Target, a bacterial NIF system FeS cluster assembly NifU N-terminal domain-containing protein (possibly just one domain of it): MDLDPVTWFDEHFRNPRHAGSLPADDIDVGTGRVEDARSGDVTRLQVRIDKVSREILDARFKAYGCSFTIASASFITDLVIGRKMVSALAITLDEINEALSLPVTKRYCAELARDAMQLAVVDYETKQDAKAHVISEQNR

Starting binder, a nanobody (VHH): EVQLVESGGGLVQAGGSLRLSCVASGIDVSRGFLAWYRQPPGNERDWVATIAREDVDYADSVKGRFTVSRDNAKNTLYLQMNSLEPEDTATYYCWDIKHRIWGQGTLVTVSS

Computed backbone of the complex, before any changes:
């Protein structure tokens, strides 16, 4: 299967993967939201992570912005499902830019997606810390 | 205020070793989400390694040669670099994922 980078962009824009939401209040769901101040584009990503395997079980996005913002969010959610959360934190801008052939002026769209993913993972871990603290206090 | 300060760079012969340090303030390294990146001359920054809690991941190009570790008492992240190659020549940066803060970088030059 030969993948044309223009074809990957068109596919993710026209048929976004994993658009939608996860229940933000679930303990195993992390949410990250980033806004680009210049464009006003917004990318919000959510991940459900298994606490034992530390793998991303599901990912969803909502994005407001240009076609490249939508395609970047769609691409990263498709990319991270099945990965360890530490590997999702390591996704590079080049990985997104090259897969989608983003014009130089639109590379910030990949940055929004990468940043939102990283913040979603951090939010998940923050929830685990808070849960552990509450359980410790209840056992007193 | 979060601040990261890298050190330990220098000139080293191919096959040699260096240990880089990233001293943090304003965050707790033991609980941080931190990464090492490097920028070869004339190129963009490349990911090297990420540490998140107990999990560590490495770029394929450095696996088996580079090791990330922490010293919690010194609030410091380390990058131990062994079997250095000329291709490892770069400015190395520490990155705090949560706060989106870079250090100033430390230059590593590997001569053949």

The site is mostly helical. The target offers nonpolar M85, V86, L89, A90, L119, V121 and V122, polar S87, Q118 and T126, acidic D115, E125 and D129, and basic R114, with R54 contributed by a strand. The nanobody meets it with three binding loops, CDR1 to CDR3, and part of its framework. Numbering is sequential along each chain and follows no antibody scheme.

All structures and binding effects here are computed, not measured. Each variant makes replacements in the template, the best binder so far, and is compared with it.

## Variant 1

Problem: What does R53K+V56T+I97F, spanning CDR2 and CDR3, do to the starting binder?

Solution: It is predicted to strengthen binding greatly and becomes the template. K53 keeps the salt bridges to target E125 and D129 and adds packing against E125. F97 meets target L89 and Q118, as isoleucine does, while position 56 still only grazes target V86. Framework D46 also loses a like-charge approach to target D94. Better packing and less repulsion may both help, but no single replacement can be credited.

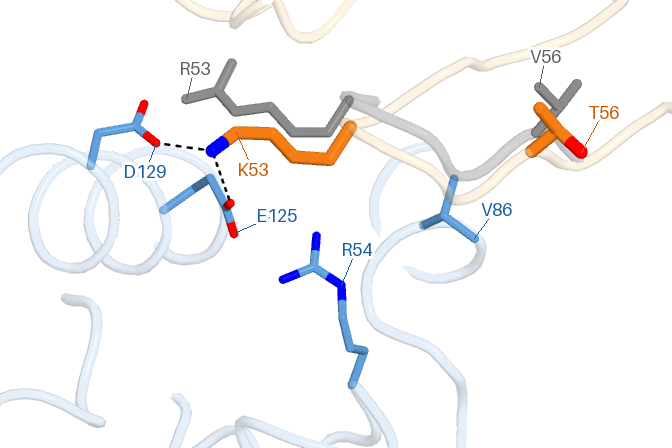
R53K and V56T near target R54, V86, E125 and D129, with old side chains gray, new ones orange and target residues blue. Dashes in these pictures mark polar contacts in a single prediction; the description keeps to bonds found in a majority of the models.

## Variant 2

Problem: How does T50W in CDR2 fare?

Solution: The predicted effect is strongly negative. T50 rests against target V86 and L89, whereas the tryptophan variant cannot be placed reliably. Its large double ring probably does not fit the space threonine occupies.

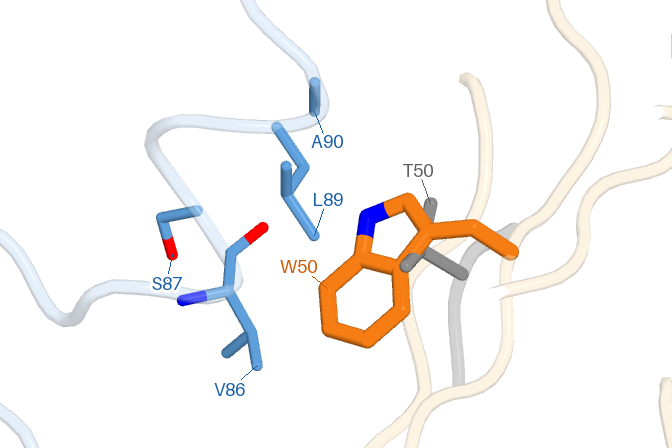
T50W beside target V86, S87, L89 and A90.

## Variant 3

Problem: What follows from F33M+F97L+R100L, in CDR1 and CDR3?

Solution: The variant is far inferior by the score, and its binding position is uncertain. In the template, F33 contacts target M85, L89, V121 and E125, and F97 contacts target L89 and Q118. R100 forms a salt bridge with target D115 and a hydrogen bond with Q118. A leucine side chain can make neither, but two aromatic rings go at the same time, so the cause is unresolved.

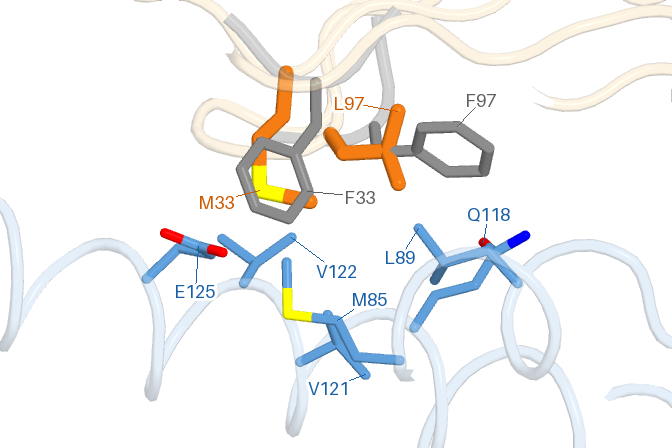
F33M and F97L among target M85, L89, Q118, V121, V122 and E125.

## Variant 4

Problem: How does D57H+F97I+R100Y, in CDR2 and CDR3, compare with the template?

Solution: It is predicted to weaken binding greatly, and no dependable complex emerges. Position 97 reverts to isoleucine, while the binder gives up D57, which hydrogen-bonds to target S87, and R100, which pairs with target D115. Rings may be poor substitutes for these charged groups, though the three effects cannot be separated.

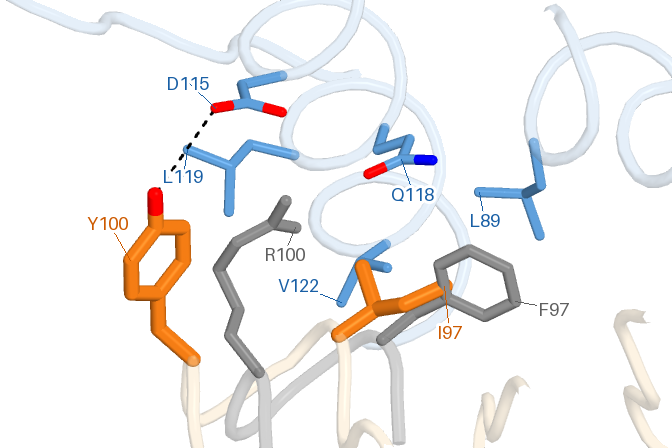
F97I and R100Y near target L89, D115, Q118, L119 and V122.

## Variant 5

Problem: What is the effect of A52V in CDR2?

Solution: The predicted effect is positive, and V52 joins the template. Alanine touches target V86, while valine lies against target E125. Elsewhere, binder D57 gains packing with target S87, and binder F33 loses contact with target M85 and L89. A modestly larger nonpolar side chain may fill this space better.

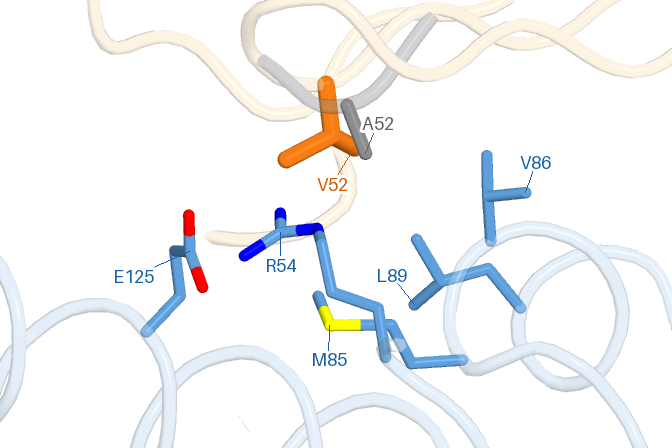
A52V amid target R54, M85, V86, L89 and E125.

## Variant 6

Problem: What happens with F33H+K53E+D55S, across CDR1 and CDR2?

Solution: By the score it is far inferior, with no trustworthy binding geometry. In the template, F33 lies against target V122 and E125, K53 pairs with target E125 and D129, and D55 pairs with target R54. The variant reverses one charge, removes another and makes the ring more polar. Repulsion between binder E53 and the target's acids is one plausible contributor.

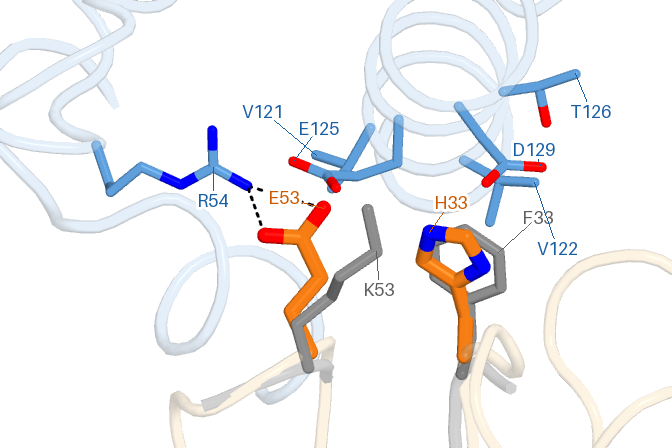
K53E and F33H near target R54, V122, E125 and D129.

## Variant 7

Problem: What does R100Y in CDR3 do by itself?

Solution: It is predicted to weaken binding sharply. Tyrosine only brushes target D115, Q118 and L119, giving up arginine's salt bridge to D115 and hydrogen bond to Q118. Those bonds appear to outweigh the cost of holding a positive charge near target R114.

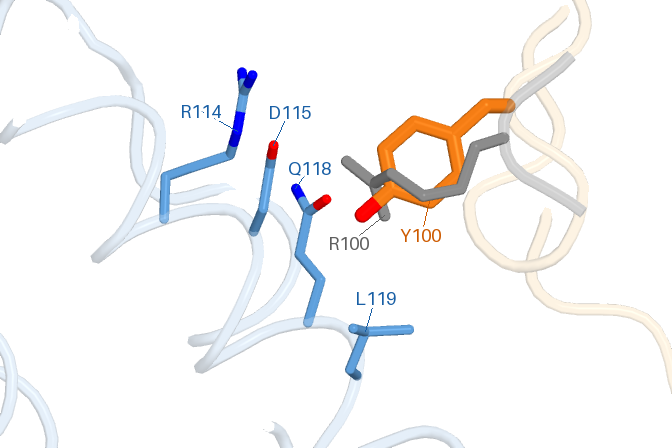
R100Y beside target R114, D115, Q118 and L119.

## Variant 8

Problem: Where does R31G+K53R+T56E, in CDR1 and CDR2, stand against the template?

Solution: It is inferior by the score. Glycine loses R31's salt bridge to target D129 and finds no lasting contact. R53 retains the bridges to target E125 and D129 and adds a hydrogen bond to the E125 backbone, while E56 only skims target V86. The lost bridge may explain the decline, but it is not tested alone.

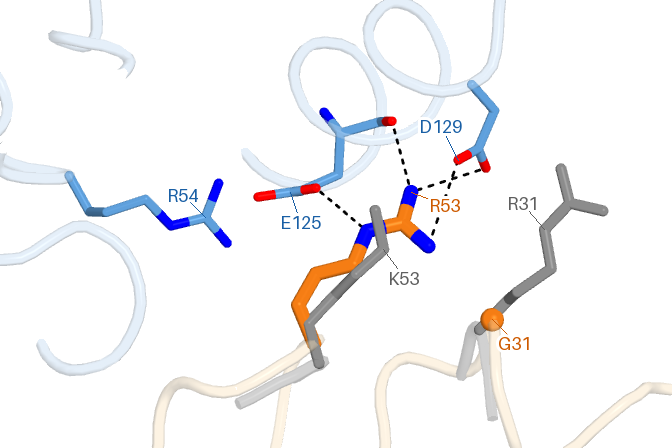
K53R and R31G near target R54, E125 and D129.

## Variant 9

Problem: What comes of T50R in CDR2?

Solution: The predicted effect is large and negative. Where threonine sits against target V86, arginine hydrogen-bonds to that residue's backbone and reaches target L89 and A90. However, binder D57 loses its packing against target V86 and S87 and its hydrogen bond to S87. Taken with T50W, this suggests that bulk at position 50 disturbs the surrounding fit.

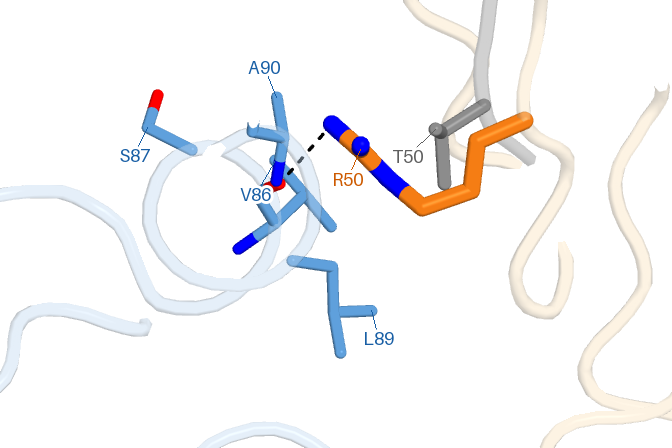
T50R alongside target V86, S87, L89 and A90.

## Variant 10

Problem: How does V52Y in CDR2 change the prediction?

Solution: It is predicted to weaken binding. Tyrosine keeps valine's contact with target E125 and adds target R54 and M85, while binder F33 trades target V122 for M85, L89 and V121. Binder K53, though, loses its packing and salt bridge with target E125. The ring seems to gain its contacts at its neighbor's expense.

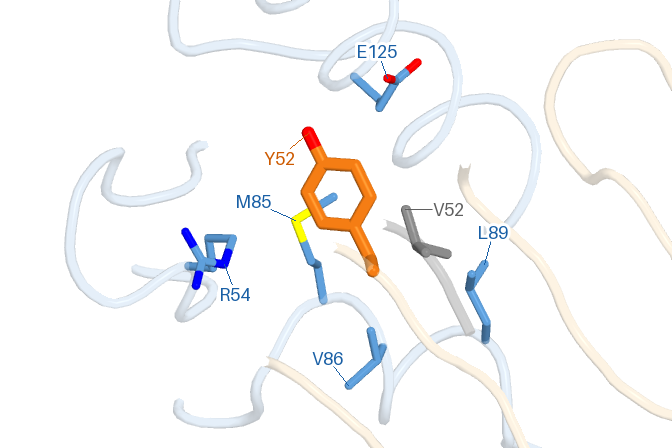
V52Y among target R54, M85, V86, L89 and E125.

## Variant 11

Problem: What is the result of K53Y+D57N+F97D, in CDR2 and CDR3?

Solution: The variant is far inferior by the score and has no reliable placement. Tyrosine cannot reproduce K53's salt bridges to target E125 and D129, and asparagine alters the hydrogen-bond partner of target S87. Aspartate would put a charge where F97 covers nonpolar target L89. Any of these could contribute.

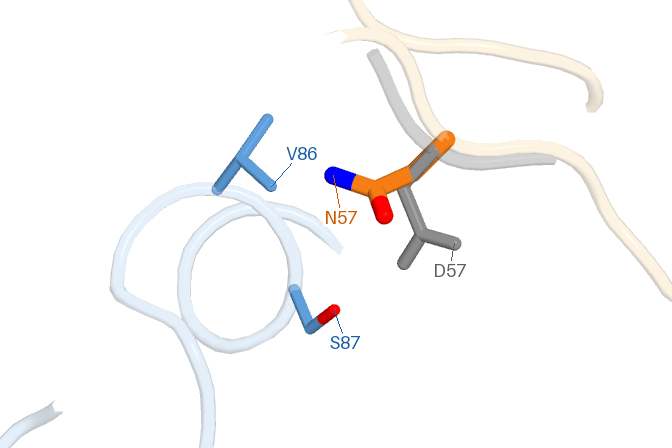
D57N near target V86 and S87, with the variant laid onto the template's pose.

## Variant 12

Problem: How does R31M+V52Y+F97K, one replacement in each CDR, perform?

Solution: The predicted effect is strongly negative, and the complex cannot be modelled with confidence. Methionine lacks R31's charge for pairing with target D129, and lysine replaces the ring lying against target L89 and Q118. V52Y, beside target E125, is already unfavorable alone, and the other replacements probably add to its cost.

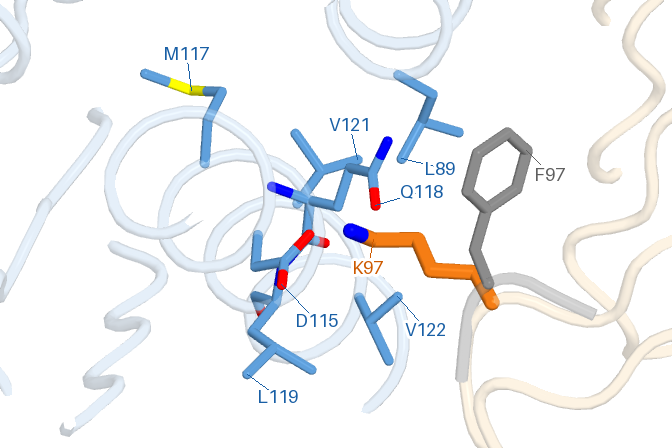
F97K near target L89, D115, Q118 and V122, with the variant superimposed on the template's pose.

## Variant 13

Problem: What happens when CDR3 carries R100S?

Solution: This is predicted to weaken binding greatly. Serine makes no persistent contact, so the bonds to target D115 and Q118 vanish. Binder K53 also comes near the like charge of target R54. Since neither tyrosine nor serine substitutes for R100, its combination of reach and positive charge probably matters.

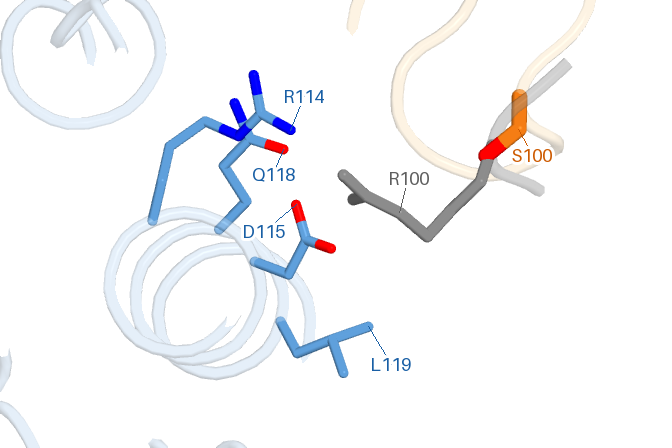
R100S near target R114, D115, Q118 and L119.

## Variant 14

Problem: What does T56Q in CDR2 do?

Solution: The predicted effect is about neutral, and the template keeps T56. Both side chains make only glancing contact with target V86, so exchanging one neutral polar group for another probably alters little at the interface.

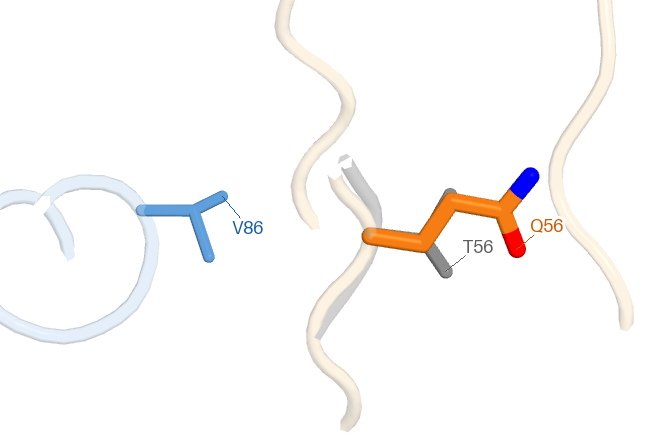
T56Q beside target V86.

## Variant 15

Problem: How does V52R in CDR2 fare?

Solution: It is far inferior by the score. Arginine keeps the contact with target E125 and forms salt bridges to E125 and D129, but approaches positive target R54. Binder R31 and F33 gain packing, while K53 loses its packing against target E125 and D57 against target V86. Repulsion and crowding plausibly outweigh the new bridges.

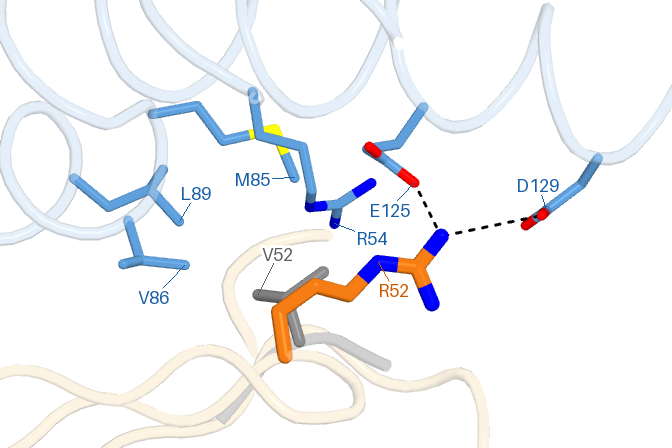
V52R amid target R54, V86, E125 and D129.

## Variant 16

Problem: What follows from T50V in CDR2?

Solution: The variant is roughly level by the score, so T50 stays. Valine keeps the contact with target V86 and adds L89, and framework W47 gains a hydrogen bond to the backbone of target A90. Binder D57 loses packing with target V86 and S87. These changes seem to cancel, and valine's similar shape suggests that size matters more here than threonine's hydroxyl.

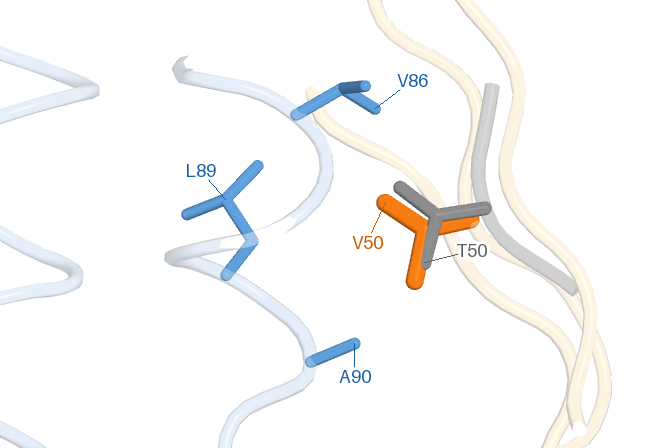
T50V next to target V86, L89 and A90.

## Variant 17

Problem: What is the effect of F33W in CDR1?

Solution: The predicted effect is strongly negative. Phenylalanine touches target V122 and E125, and tryptophan extends this to M85, L89 and V121. Framework D46 also returns close to target D94, another acid. That repulsion or a strained fit may contribute, but the contacts do not clearly explain so large a decline.

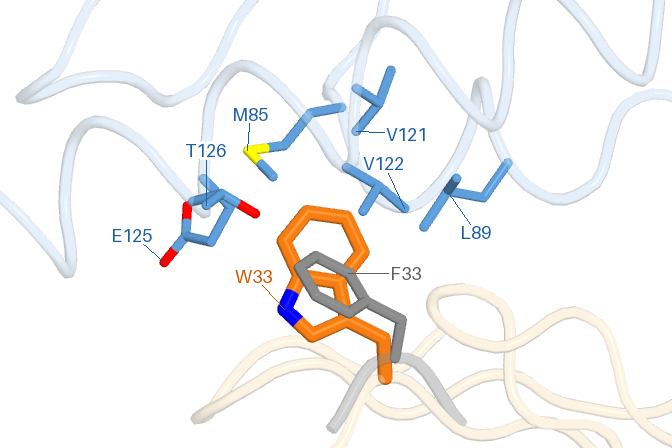
F33W among target M85, L89, V121, V122 and E125.

## Variant 18

Problem: What is the effect of F33L at the same position?

Solution: It is predicted to strengthen binding, and L33 enters the template. Leucine retains target V122 and E125 and adds L89 and V121. Binder T50 also gains contact with target L89, although K53 nears the like charge of target R54. Tryptophan reaches the same target residues, so leucine's advantage probably comes from fitting the nonpolar patch with less bulk.

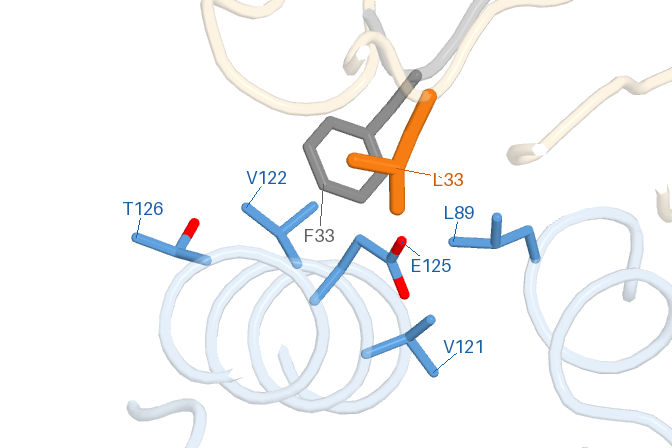
F33L among target L89, V121, V122, E125 and T126.

## The resulting design

The best design overall carries F33L+A52V+R53K+V56T+I97F: EVQLVESGGGLVQAGGSLRLSCVASGIDVSRGLLAWYRQPPGNERDWVATIVKEDTDYADSVKGRFTVSRDNAKNTLYLQMNSLEPEDTATYYCWDFKHRIWGQGTLVTVSS

It is far superior to the starting binder by the score, and its interface is predicted with confidence.

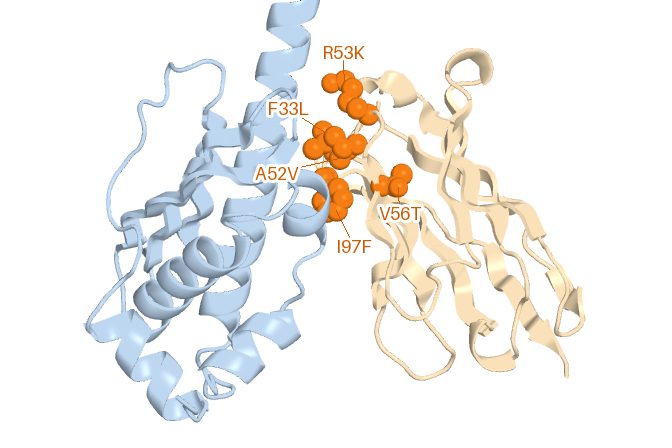
The whole final complex, with the target pale blue, the binder pale orange and side chains that differ from the start as orange spheres.

## What this target wants from a binder

The predictions favor a nonpolar center with carefully sized side chains. Binder L33 covers target L89, V121 and V122, a compact threonine or valine at position 50 meets target V86, and V52 lies against target E125. F97 contacts target L89 and Q118, though its benefit is never isolated. Binder W47 and K98 add contacts with target A90 and V122 respectively, and remain untested.

Around that center, the predictions favor complementary charges and hydrogen bonds. The clearest case is binder R100, which engages target D115 and Q118. Evidence from combined replacements also supports a positive side chain at position 53 for target E125 and D129, R31 near target D129, D55 opposite target R54, and D57 at target S87. Peripheral position 56 accepts threonine or glutamine about equally.

The predictions disfavor bulky side chains at binder positions 50 and 52, tryptophan at 33, and the loss of R100. Combinations that put a charge at 97 or an acid at 53 also fare poorly. Added contacts do not guarantee stronger predicted binding, especially when a neighboring residue loses a salt bridge or hydrogen bond in exchange.